Biochemist: The target is a YCII-related domain-containing protein from Actinomycetes, possibly just one domain of it: MSQYLILLYEDEGAYANAGQDVMNEVLQAHTTFGEKNASAVQGGNGLEPTGSATSIRSDGAGGFTVTDGPFAETKEALGGYYLVDAADLDEAIAIAKQVPARFGGVEVRPIMVFS

The starting design is a 73-residue minibinder: SNGDDGEAAAAERGDRQVIRQWYRMAREKSERAARLQAAGPDDPGNRGEIVFLKLIISFLFHFIRIKERLHAN

Where do they meet?

Structural biologist: The binder's second helix lies across target strands bearing Leu8, Gly46 and Tyr82, and helices bearing Tyr15, Met23 and His30. Its first helix meets the target from Gln20 to Leu27. All structures and binding effects here are computed, not measured.

Biochemist: Would p.Ser58Arg, in the second helix, strengthen the binder's grip?

Structural biologist: No, the predicted grip weakens. Ser58 rests against target Asn45 and hydrogen-bonds to the Gly46 backbone. The arginine design cannot be placed reliably; a long side chain may not fit so near the strand.

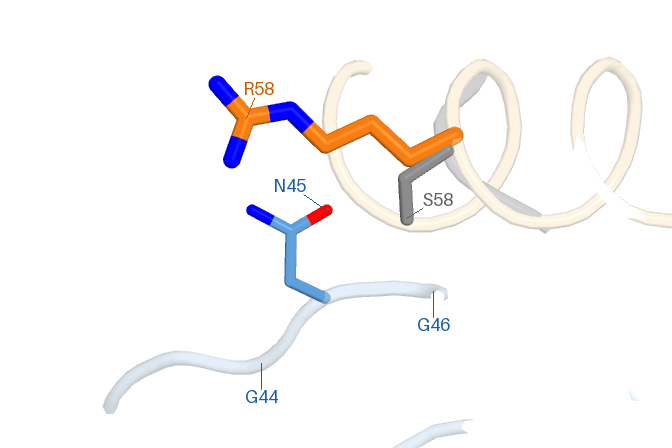
The p.Ser58Arg site, with the old side chain gray, the new one orange, and target Gly44, Asn45 and Gly46 blue. Here and below, any dashes link polar atoms that lie close in one sampled model; the text counts only contacts that most of the models share.

Biochemist: Does p.Ile66Arg with p.Leu70Trp strengthen or weaken the complex?

Structural biologist: It weakens the modelled complex. Ile66 contacts target Tyr15, Ala16 and Pro49, and Leu70 also meets Ala16. The new arrangement is uncertain. Charge or bulk may disturb this largely nonpolar patch, but either mutation could be responsible.

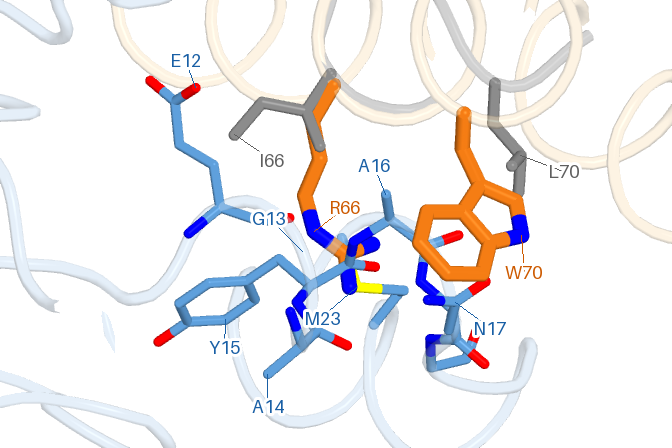
Mutations p.Ile66Arg and p.Leu70Trp, overlaid on the earlier pose near target Tyr15 and Ala16.

Biochemist: Characterise the outcome of p.Phe63Ile with p.Leu70Ile.

Structural biologist: Impaired predicted binding. Phe63 sits among target Tyr15, Met23, Val26 and His30, while Leu70 touches Ala16. Isoleucine may not fill the ring's space, though the mutations come together and their contacts are unresolved.

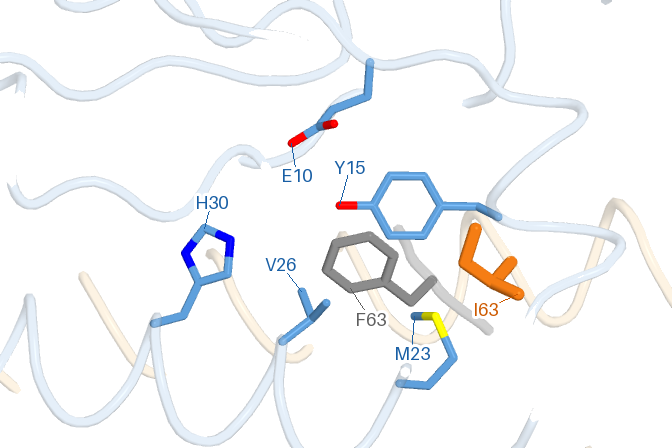
Mutation p.Phe63Ile beside target Tyr15, Met23, Val26 and His30.

Biochemist: Would p.Lys67Val tighten the grip?

Structural biologist: No, it is expected to loosen it. Lys67 hydrogen-bonds to the target backbone at Ala16 and Ala18 and leans on Met23. No dependable pose emerges, but valine's side chain cannot donate those bonds, which probably matters.

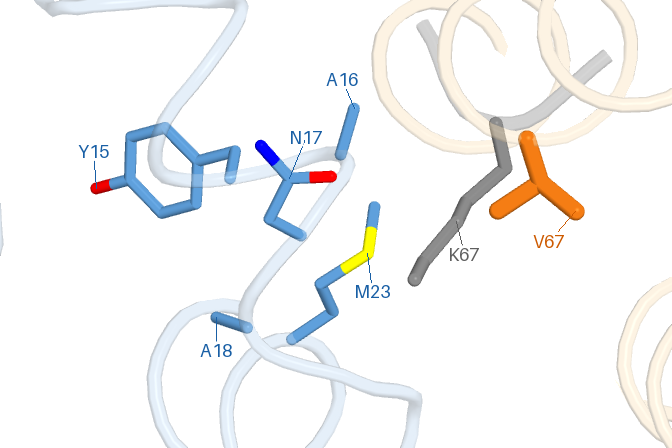
Mutation p.Lys67Val beside target Ala16, Ala18 and Met23.

Biochemist: Does p.Ser58Phe strengthen or weaken the complex?

Structural biologist: It is predicted to weaken it, leaving the geometry unclear. Phenylalanine lacks the hydroxyl that bonds to target Gly46 and, like arginine, may crowd the strand.

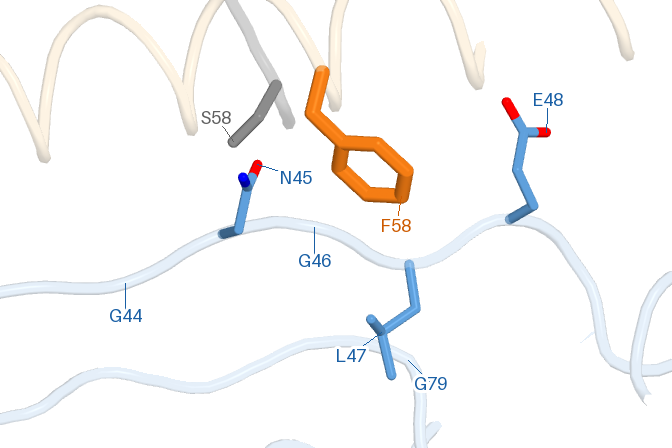
Mutation p.Ser58Phe beside target Asn45, Gly46 and Leu47.

Biochemist: What is the outcome of p.Val51Thr with p.Leu70Lys?

Structural biologist: Improved predicted binding. Val51 grazes target Gln42 and Gly43; threonine grazes only Gln42. Lys70 keeps leucine's contact with target Ala16 and adds a hydrogen bond to its backbone, while binder Gln21 gains one to target Gln20. These bonds may help, though neither mutation is isolated. Both carry forward in the best design so far.

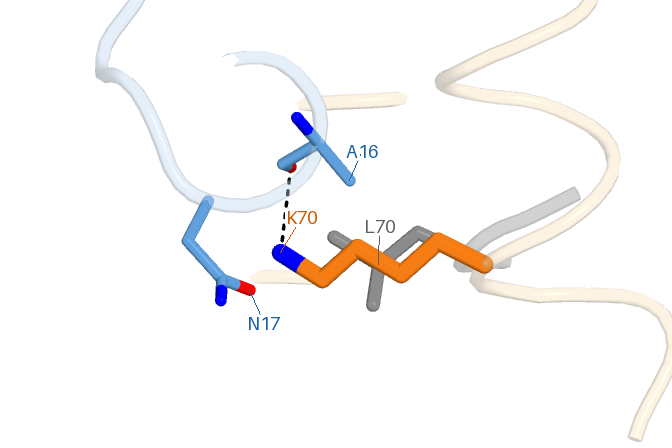
Mutation p.Leu70Lys beside target Ala16 and Asn17.

Biochemist: Would p.Ser58Asp with p.Lys70Thr strengthen that design's grip?

Structural biologist: No, the predicted grip is far weaker. Ser58 and Lys70 bond to the target backbone at Gly46 and Ala16 respectively, and their replacements have no trustworthy placement. Aspartate's charge may be unwelcome near backbone carbonyls, and threonine may lack lysine's reach.

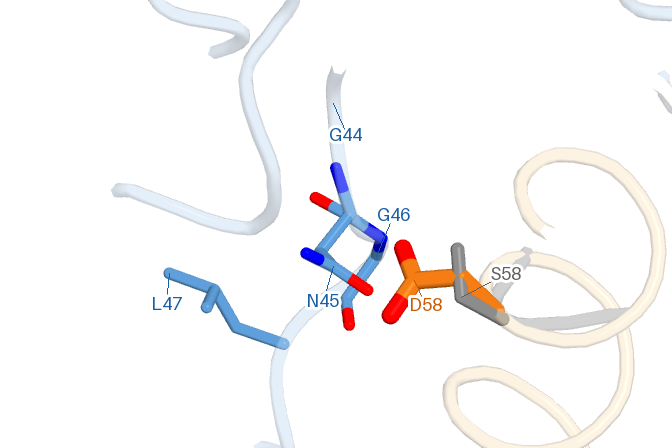
Mutation p.Ser58Asp, overlaid on the earlier pose near target Asn45 and Gly46.

Biochemist: Does p.Phe59Ser strengthen or weaken the complex?

Structural biologist: It weakens the computed complex. Phe59 nestles among target Leu8, His30, Asn45, Gly46, Gly80 and Tyr82. Serine only brushes His30 and Tyr82, presumably leaving a hollow unfilled. Binder Ile56 also loses contact with target His30.

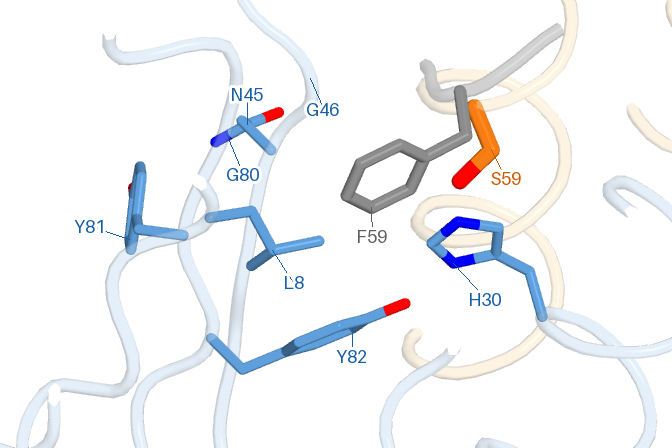
Mutation p.Phe59Ser beside target Leu8, His30 and Tyr82.

Biochemist: Characterise the outcome of p.Asp15Glu with p.His62Tyr.

Structural biologist: Binding is predicted to suffer. In the first helix, Asp15 scarcely reaches target Ala16, and glutamate makes no lasting contact. His62 hydrogen-bonds to target Glu10 and the backbones of Leu47 and Gly79. Tyrosine lies against Glu10, Pro49 and Gly79 without those bonds, a plausible cause that this pair cannot establish.

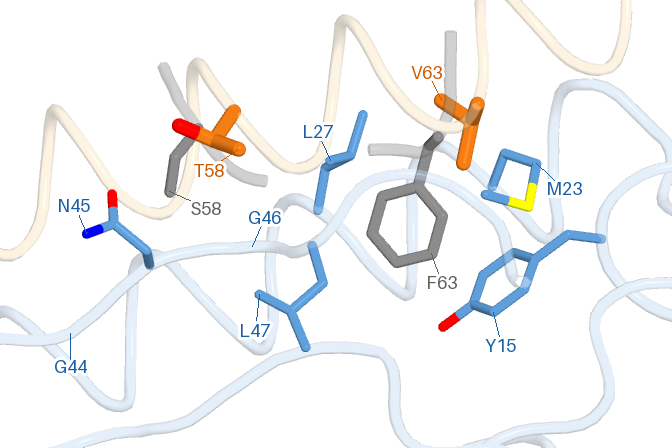
Mutations p.Phe63Val and p.Ser58Thr beside target Tyr15, Met23, Asn45 and Gly46.

Biochemist: And p.Ser58Thr with p.Phe63Val, which precedes that pair and starts from the same design: would it strengthen the grip?

Structural biologist: No, the expected grip is much weaker, with no settled pose. Ser58 bonds to target Gly46, and Phe63 here contacts target Tyr15, Met23, Val26 and Leu27. Threonine keeps a hydroxyl but may crowd the strand, while valine may underfill the ring's space. Neither pair carries forward.

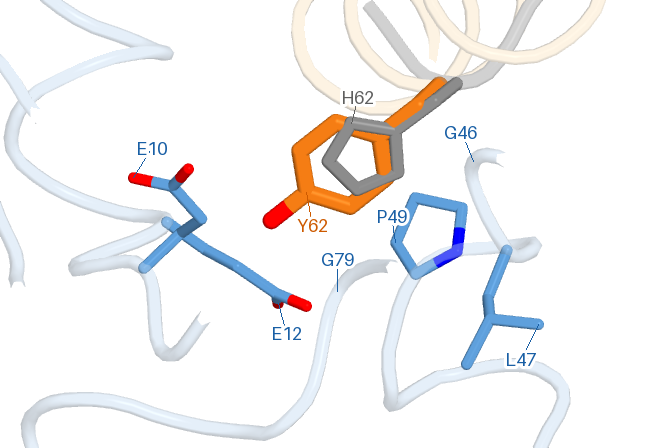
Mutation p.His62Tyr beside target Glu10, Leu47, Pro49 and Gly79.

Biochemist: Does p.Ile66Phe strengthen or weaken the complex?

Structural biologist: It greatly weakens the modelled complex. Compact, branched isoleucine may suit target Tyr15, Ala16 and Pro49 better than a ring does. Without a reliable new pose, the contacts cannot explain so large a loss.

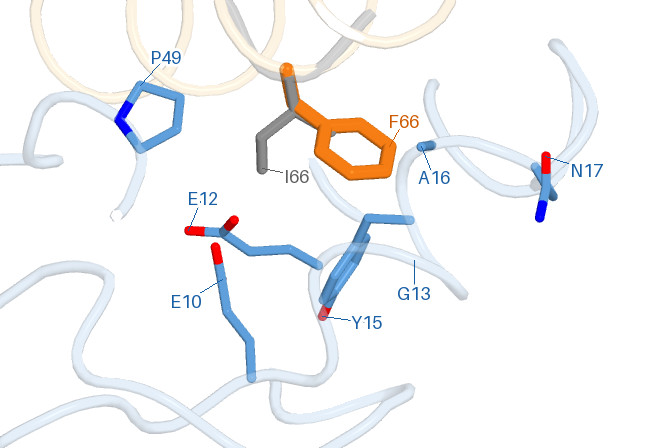
Mutation p.Ile66Phe, overlaid on the earlier pose near target Tyr15, Ala16 and Pro49.

Biochemist: What is the outcome of p.Phe52Leu?

Structural biologist: Improved computed binding. Phe52 lies along target Thr31, Gly34 and Glu35. Leucine keeps Gly34 and shifts to Ala38 and Val41, whose nonpolar side chains may be better partners. Binder Met25 and Phe63 also gain contacts with target Leu27 and His30 respectively. This becomes the best design so far.

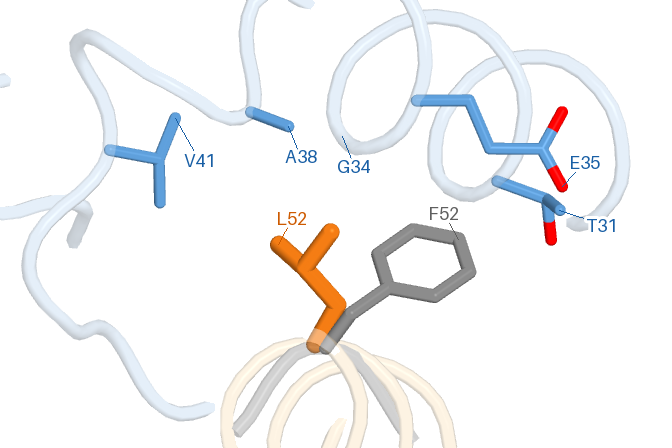
Mutation p.Phe52Leu beside target Gly34, Ala38 and Val41.

Biochemist: Would p.Val18Leu with p.Phe59Trp tighten the grip?

Structural biologist: Yes, predicted binding is far stronger. Leu18, like valine, touches target Gln20. Trp59 keeps phenylalanine's contacts, reaches target Gly79 and hydrogen-bonds to Tyr82. Its larger ring, with an NH donor, plausibly suits this glycine-lined hollow, though the credit cannot be divided. Elsewhere, binder Lys70 gains a bond to target Asn17, while binder Trp22 loses one to target Asn24. Both mutations are kept.

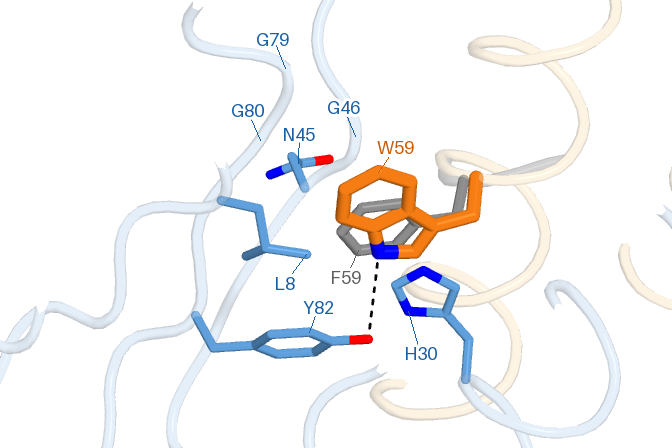
Mutation p.Phe59Trp beside target His30, Gly79, Gly80 and Tyr82.

Biochemist: Does p.Thr51Lys with p.Leu55Ile strengthen or weaken the complex?

Structural biologist: It strengthens the predicted complex. Thr51 has no stable contact, whereas the longer lysine lies against target Gln42 and hydrogen-bonds to the Val41 backbone. Ile55 retains leucine's contacts with target Gly44 and Tyr82 and adds Gly43. Binder Trp22 also regains its bond. Either mutation may contribute, and both join the best design so far.

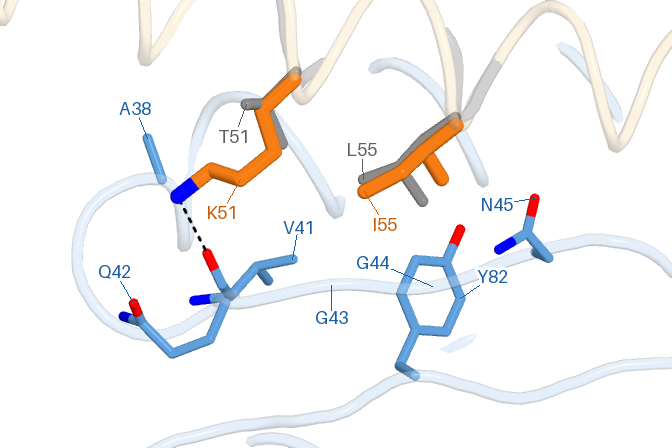
Mutations p.Leu55Ile and p.Thr51Lys beside target Val41, Gln42, Gly43 and Tyr82.

Biochemist: Characterise the outcome of p.Trp59Asn with p.Lys67Thr.

Structural biologist: Severely impaired predicted binding. Asn59 bonds to the target's Gly46 backbone but gives up tryptophan's packing and its bond to Tyr82. Thr67 merely skims target Met23, losing lysine's bonds to the backbones of Tyr15, Ala16 and Ala18. Both losses probably matter.

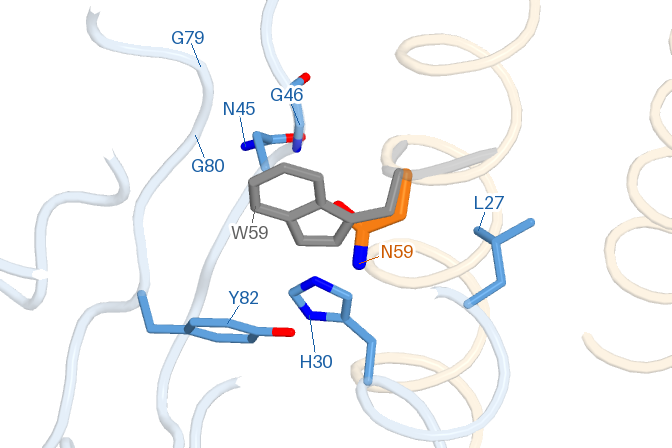
Mutation p.Trp59Asn beside target His30, Gly46 and Tyr82.

Biochemist: Would p.Phe63Ser with p.Ile66Tyr strengthen the grip?

Structural biologist: No, the modelled grip weakens. Ser63 trades packing against target Tyr15, Met23 and Val26 for a hydrogen bond to Tyr15. Tyr66 keeps isoleucine's contacts and adds a bond to target Glu12. The new bonds may not repay the lost nonpolar burial.

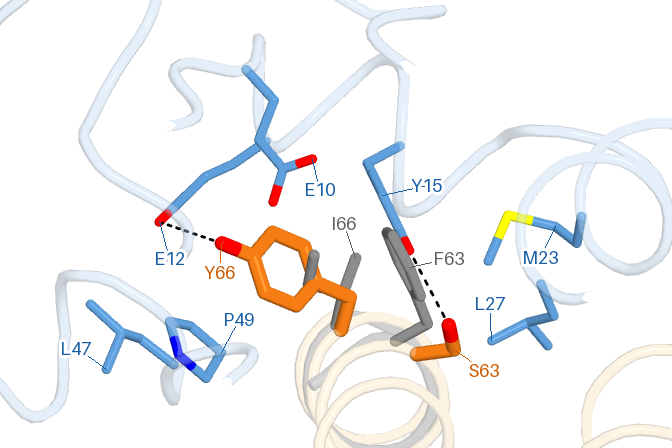
Mutations p.Ile66Tyr and p.Phe63Ser beside target Glu12, Tyr15, Met23 and Pro49.

Biochemist: Which design is best overall?

Structural biologist: The one carrying p.Val18Leu, p.Val51Lys, p.Phe52Leu, p.Leu55Ile, p.Phe59Trp and p.Leu70Lys. Its interface is confidently modelled, and its predicted binding is far better than the starting design's. Its sequence is: SNGDDGEAAAAERGDRQLIRQWYRMAREKSERAARLQAAGPDDPGNRGEIKLLKIIISWLFHFIRIKERKHAN

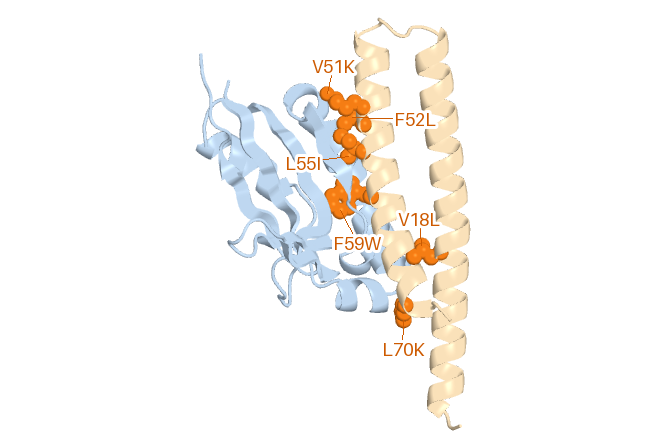
The whole final complex, with the target pale blue, the binder pale orange and side chains that differ from the start as orange spheres.

Biochemist: What does this target want from a binder?

Structural biologist: The predictions favor a second helix centred on a large aromatic, Trp59, with nonpolar support from Leu52, Ile55, Phe63 and Ile66. Small Ser58 and polar His62 supply close hydrogen bonds, while Lys51, Lys67 and Lys70 reach the target's backbone. Leu18, Trp22 and Met25 add packing from the first helix. Several of these preferences rest only on paired mutations or modelled contacts.

On the binder, the predictions argue against enlarging Ser58, shrinking the aromatics at 59 and 63, swapping His62 for tyrosine, putting a ring or arginine at 66, or shortening Lys67.